Scientist: The target is a bacterial protein containing a peptidase S9 prolyl oligopeptidase catalytic domain: MIEVFELKSSYNTIKGIMDIPEGKGRVPCVILSHGLVSSKESSKYIALSEAFRRVNIATCRFDYHGCGESSGKIEDTTLTIRLDNLNTVTEFVLKHGAIDVERIGLLGSSFGGVTSIIKAARDKRIKCVSFWATPYKLEKREDEDISGIKFNEEIFRDFSRYNILSEANGVSCALGIHGDSDDVVPYEEGIEIFKHIQEPKRFELIEGADHIFSDPAHREKVIELSVRWFVHFFFE

The starting design is a 71-residue minibinder: MRSLYRRGEDISDEELEEAIARIMKRLGLLGDNTIRDIDDFDPEAREYFLQIMFYSGISVDRFFRILRRIR

Predicted structure:
Amino acid sequence: MIEVFELKSSYNTIKGIMDIPEGKGRVPCVILSHGLVSSKESSKYIALSEAFRRVNIATCRFDYHGCGESSGKIEDTTLTIRLDNLNTVTEFVLKHGAIDVERIGLLGSSFGGVTSIIKAARDKRIKCVSFWATPYKLEKREDEDISGIKFNEEIFRDFSRYNILSEANGVSCALGIHGDSDDVVPYEEGIEIFKHIQEPKRFELIEGADHIFSDPAHREKVIELSVRWFVHFFFE
Amino acid sequence: MRSLYRRGEDISDEELEEAIARIMKRLGLLGDNTIRDIDDFDPEAREYFLQIMFYSGISVDRFFRILRRIR
């Protein structure tokens, strides 16, 4: 069953989709946390939703502030705003009648992995995490507008208020996945986050994989690894 | 493998051309001369290149100047 939803956060209106397996009883849910300038309609999140549904796990995917169908200007986004969005979505999922509130997970890619780590560290209702290609650094460059989107410099100042590695000390039941050919985020950053995470934990370095796992074989592998990780903790 | 992270000022146009061509080939976009703007990419490719530019410090103008050489 597909359920479209709209939520009001402190900053903006959030649009999202619940994909809920058919059947009786409450099911686990994994919230899908997209990266910078991405959306809930990116092919990886659609594929993840399909893969999770086949194993009787609901997914919640949503558009962060300024992305996709959600309101706000992408140029004004910050980690603080994204955390507020994720908090708002998490409360919606926890109140949803089809969801088992004891089996909630997060899966985040890139900047969405940063948001997911901080959320899981601060909210113990999140039981399991997978983070893909996730940085822990974001440093301001002083000499140019660097993305084709003129981000407000506040994104850098706001990010610097967080210590992602310190937050990772509060996270367990986490699977890190990173490509060793990631041309956006050095895989050493993913390894460093993993070192600070508490057991149980696992890290998978995918030989030859890029930042988005664009090779279909890499994409299938990282989806399978992640789905198996959540199935283990939710059903075994 | 060499990441583009924060290398915008230090990477030569030749090295950047090789990196962009490799990514375009992997995405099945090599030789597509209809792409003139960041918004001409399909959503996933658009996301990827915006993230590259954001983390590397490569300007949009430089990116498309190099892209035109790859065709």

How does it sit?

Colleague: The structures and outcomes here all come from computation, with nothing measured in the laboratory. The binder's second helix lies across mostly loop residues. Its F54 nestles among target L36, L138, F151 and F156, while Y48, I52 and Y55 cover target V184. Binder Q51 hydrogen-bonds to target L36 and H211. Outside that helix, binder R6 and R26 form salt bridges with target E139 and D210, respectively.

Scientist: Do L50Q and Y55F together disrupt association with the target?

Colleague: No, they are predicted to promote it, and this candidate becomes the running best. L50 rested against target V37, whereas Q50 hydrogen-bonds to the backbone of target S147. F55 keeps the tyrosine's contacts with target L138 and V184 and adds P135, a nonpolar patch that plausibly suits a ring without a hydroxyl. Either substitution could be responsible.

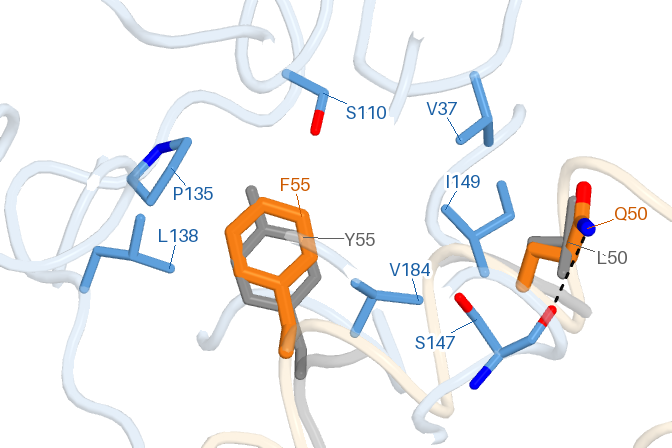
Y55F and L50Q near target P135, L138, S147 and V184, with old side chains gray, new ones orange and target residues blue. The close-ups each come from a single predicted structure, whose polar contacts are dashed; only those that persist from model to model count as bonds in the text.

Scientist: Is a candidate with Y5K, R6K and Q50L worth pursuing?

Colleague: No, it is predicted to bind worse. K5 gains a salt bridge to target E188 but gives up the ring's packing against V184, P186 and E189. K6 loses the bridge to target E139, and L50 cannot make glutamine's side-chain hydrogen bond.

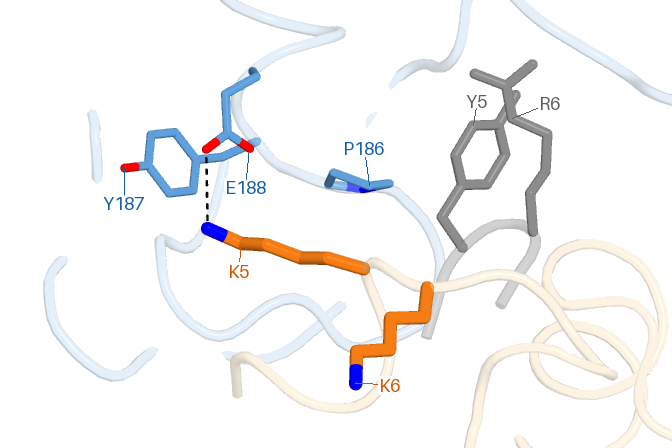
Y5K and R6K near target P186 and E188, with the old binder laid onto the new pose.

Scientist: True or false: M1R, D42P and V60P would boost affinity.

Colleague: False; predicted affinity goes down. R1 loses methionine's contact with target D183, and binder position 42 makes no lasting contact either way. P60 shifts from target S147 to D145 and I146. The prolines may strain the backbone, but the contacts leave the cause unclear.

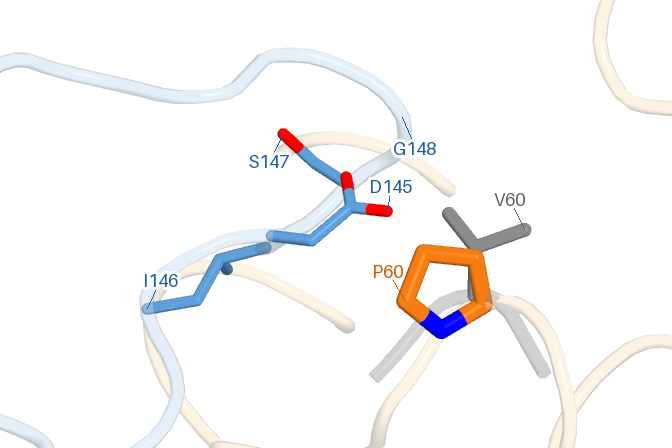
V60P beside target D145, I146, S147 and G148.

Scientist: Are M1R and Q51E tolerated without loss of affinity?

Colleague: Yes, computed affinity is about unchanged, so the running best stays. R1 again lets go of target D183. E51 trades a hydrogen bond to the target's L36 backbone for bonds to S110 and H211, perhaps an even exchange.

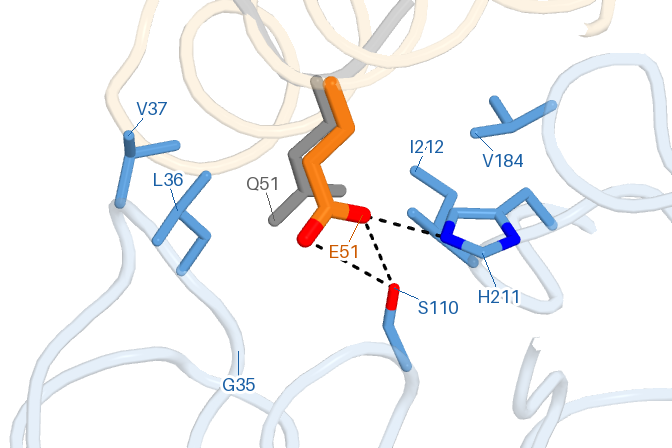
Q51E among target L36, S110 and H211.

Scientist: True or false: L27H with Q51E would outperform the running best.

Colleague: False, it is predicted to underperform. E51 now bonds to target L36 as well as S110 and H211, while H27, like the leucine, only grazes the target around S214. Since Q51E appeared in a neutral candidate, suspicion falls on L27H, though its contacts explain little.

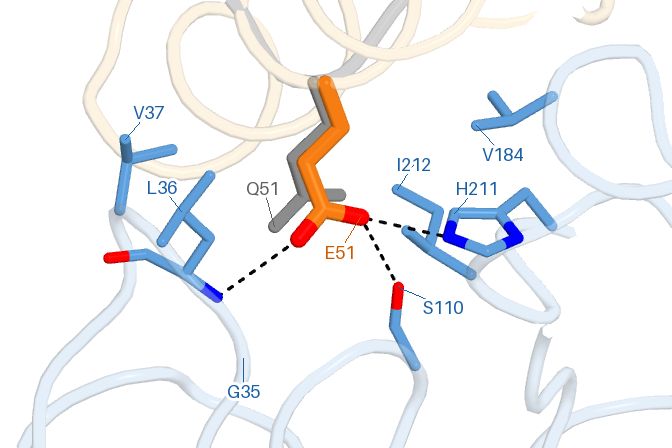
Q51E with target L36, V37, S110 and H211.

Scientist: Is G57N with I58V a gain or a loss for binding?

Colleague: A predicted loss. N57 settles against target R141, which glycine merely brushed. The shorter V58 loses a faint contact with target I146 and S147, and binder Y48 stops packing against target D183. These small changes offer no clear cause.

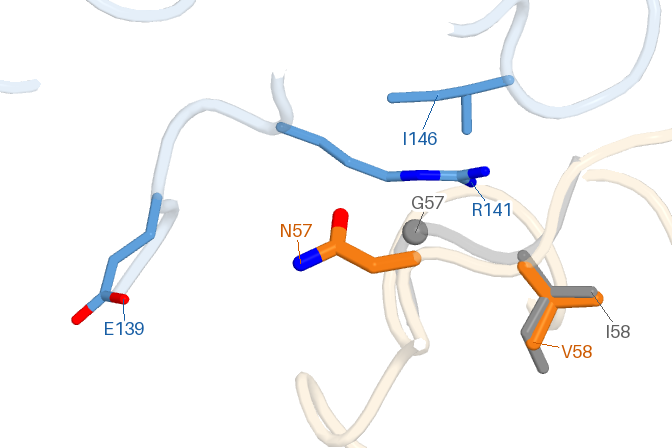
G57N and I58V near target R141 and I146.

Scientist: Do L4Y and E44Q disrupt association?

Colleague: Yes, in the prediction they do. Y4 loses the backbone hydrogen bond to target D183, and nearby binder R6 loses its bridge to target E139. Uncharged Q44 keeps a bond to target S43 and touches I212, but drops the bonds to S42 and the S43 backbone, which may prefer a carboxylate.

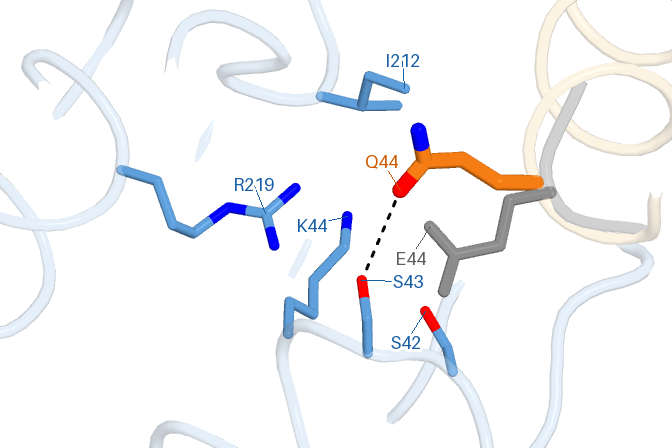
E44Q near target S42, S43 and I212.

Scientist: Is the combination E44D, E47L and F54Y worth pursuing?

Colleague: No, it is predicted to bind far worse, and the pose shifts. D44 seems too short to bond with target S42 and S43, and L47 cannot hydrogen-bond to target S38. Y54 leaves the hydrophobic pocket for the target's E139 to I146 loop, possibly because its hydroxyl needs a polar partner.

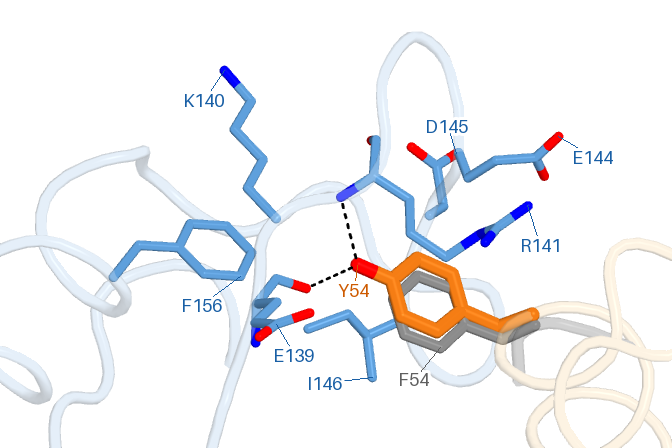
F54Y near target E139, R141 and I146, with the old binder laid onto the new pose.

Scientist: True or false: I52F and G57N would boost affinity.

Colleague: True, predicted affinity goes up, and both are carried into the new running best. F52 meets target V184, as isoleucine did, and N57 again leans on target R141. Binder F54 adds target I146 and F55 adds V185, suggesting a snugger hydrophobic core. G57N also featured in a losing candidate, so I52F may matter more, but neither appears alone.

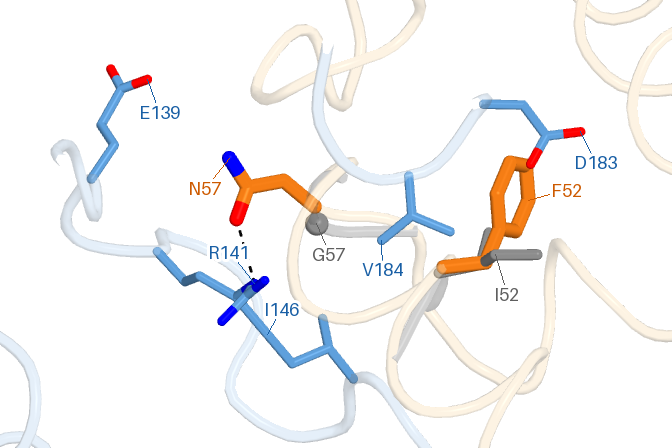
G57N and I52F near target R141 and V184.

Scientist: Are M1R and Y48E tolerated?

Colleague: No, much of the predicted affinity is lost. Binder position 1 has no stable contact before or after. Y48 hydrogen-bonded to target D183 and spanned V184, D210, H211 and I212. E48 keeps only the I212 packing and puts a negative charge beside target D210, so lost surface and repulsion are likely causes.

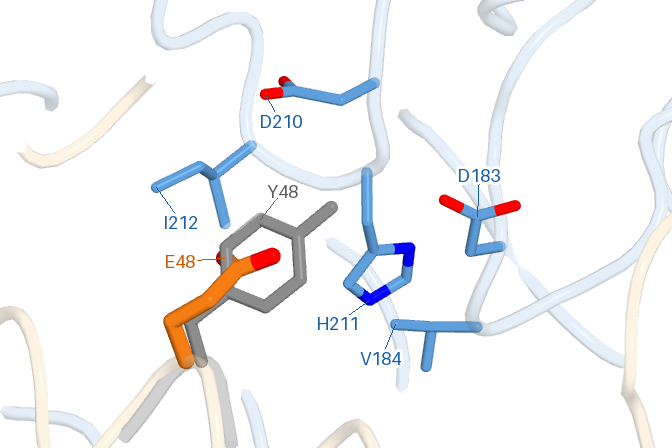
Y48E near target D183, V184, D210 and I212.

Scientist: True or false: Y5H, I38L and V60P would outperform the running best.

Colleague: False, it is expected to bind less well. The smaller H5 only skims target P186 and E188, giving up tyrosine's packing and its hydrogen bonds to target K137 and E189. L38 hardly reaches the target. P60, having no amide hydrogen, loses the backbone bond to target D145.

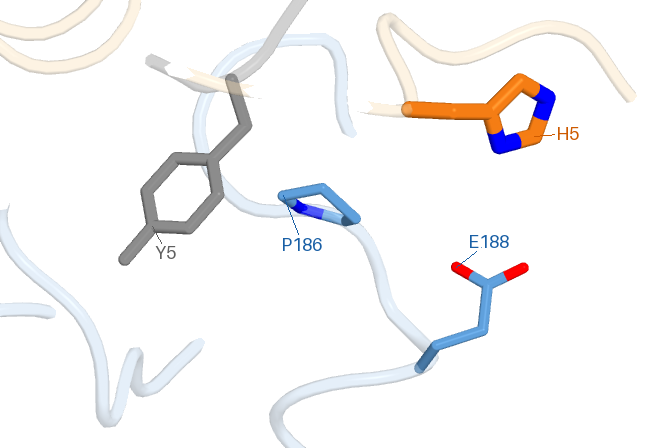
Y5H near target P186 and E188, with the old binder laid onto the new pose.

Scientist: Are R26K, E47D and Q51M a gain or a loss?

Colleague: A large predicted loss, with no reliable placement of the binder and hence no new contacts to read. R26 bridged target D183 and D210, E47 bonded to target S38, and Q51 to the L36 backbone. Changing these polar anchors together may be too much.

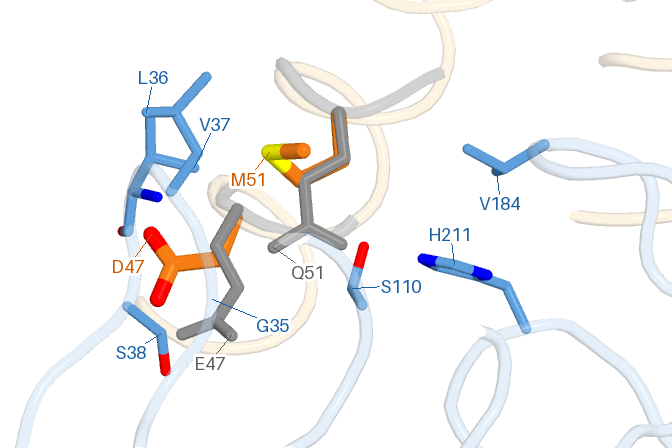
Q51M and E47D near target L36, S38 and H211.

Scientist: Do M1R, R2K and I23M disrupt association?

Colleague: No, modelled association improves, making this the running best. R1 now brushes target S181 and D183, binder position 2 stays clear, and M23 lies against target D183 as isoleucine did. Binder R22 gains a salt bridge to D183, S3 meets target P186 and S59 meets target E144, although Y48 loses its D183 bond. The benefit may be indirect, and no single substitution can be credited.

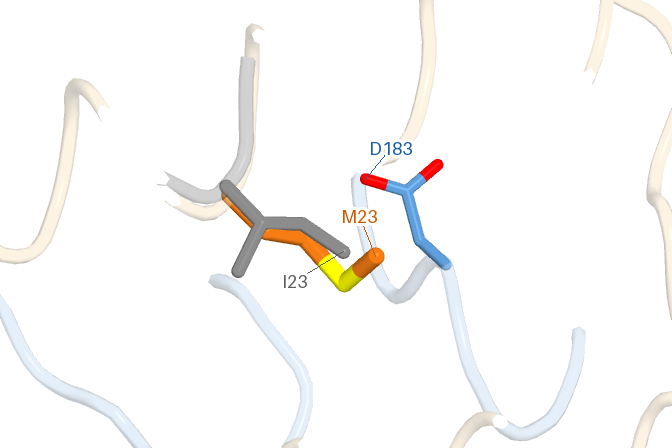
I23M beside target D183.

Scientist: Is G8Y with R22N worth pursuing?

Colleague: No, predicted binding is weaker. Where glycine only grazed target R141, Y8 presses against K137 and E139, but binder Y5 loses its bonds to target K137 and E189, perhaps through crowding. Neutral N22 also forfeits the bridge to target D183.

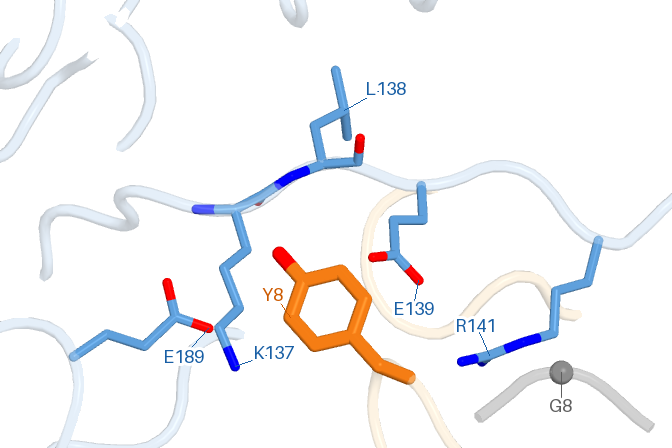
G8Y near target K137 and E139, with the old binder laid onto the new pose.

Scientist: True or false: Q50Y and F54Y would boost affinity.

Colleague: False; predicted affinity falls sharply, and no trustworthy pose emerges. Q50 bonded to target S147, and F54 filled the hydrophobic pocket. Both candidates with F54Y fare very badly, consistent with an unwelcome hydroxyl there, though both carry other substitutions.

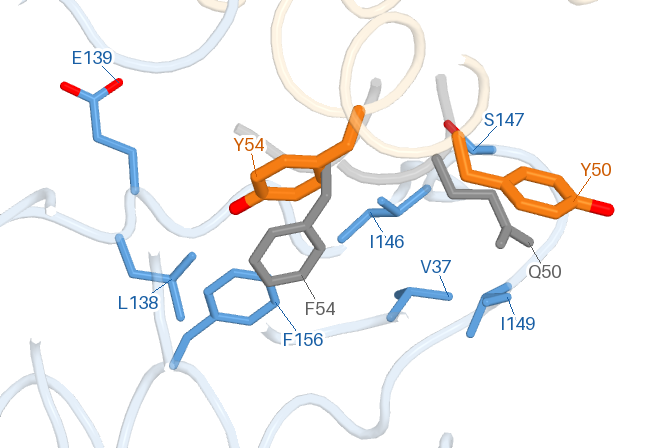
F54Y and Q50Y near target V37, L138, S147 and F156.

Scientist: Are R22Q and Q50F tolerated?

Colleague: No, computed affinity drops steeply. Q22 loses the salt bridge to target D183. F50 gains nonpolar contacts with target I146, I149 and F151 but sacrifices the S147 bond, and binder V60 loses its backbone bond to target D145. The extra hydrophobic contact apparently cannot repay those polar losses.

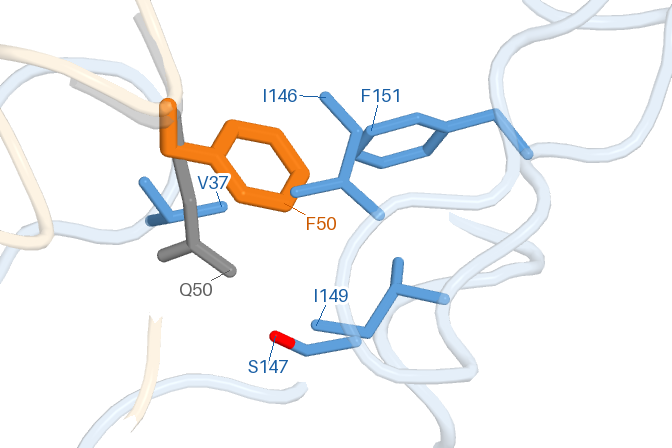
Q50F among target V37, I146, I149 and F151.

Scientist: True or false: G8I, A19G and F55K would outperform the running best.

Colleague: False, it is predicted to fall far short, with no dependable binding arrangement. Binder G8 and A19 scarcely touched the target, whereas F55 sat among target P135, L138, V184 and V185. Lysine would bring charge into that greasy patch, and G19 may loosen the binder's first helix.

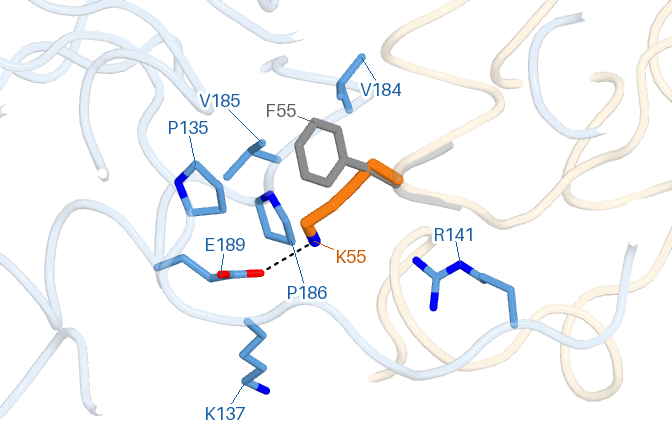
F55K near target P135, V184 and V185.

Scientist: Which design is best overall?

Colleague: The one carrying M1R, R2K, I23M, L50Q, I52F, Y55F and G57N, predicted to bind far better than the start, with a confidently modelled interface: RKSLYRRGEDISDEELEEAIARMMKRLGLLGDNTIRDIDDFDPEAREYFQQFMFFSNISVDRFFRILRRIR

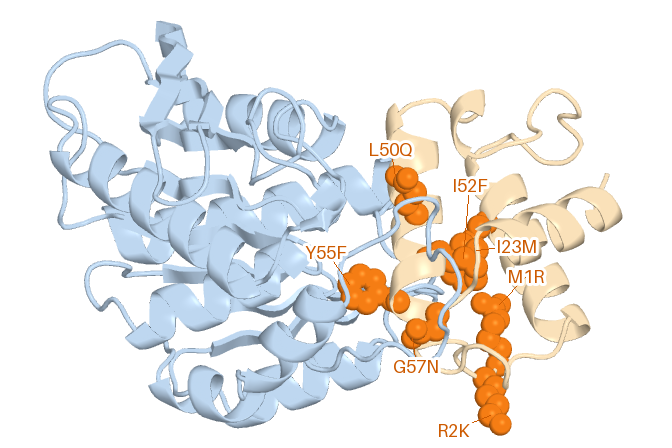
The final complex, with the target pale blue, the binder pale orange and side chains that differ from the start as orange spheres.

Scientist: What does this target want from a binder?

Colleague: The predictions favor an aromatic core on the second helix: F54 in the pocket of target L36, L138, I146, F151 and F156, with F55, F52 and Y48 around target V184. At its rim they favor polar side chains with enough reach: E44 for target S42 and S43, E47 for S38, Q50 for the S147 backbone, and Q51, or possibly glutamate, for L36. Farther out, they favor binder Y5 against target P186 and arginines at 6, 22 and 26 facing target E139, D183 and D210.

They disfavor a hydroxyl at binder position 54, charge at 55, an acid at 48, hydrophobic or aromatic residues at 50, bulk at 8, proline at 60 and shortened polar anchors. Because every candidate combines substitutions, each of these preferences remains an inference.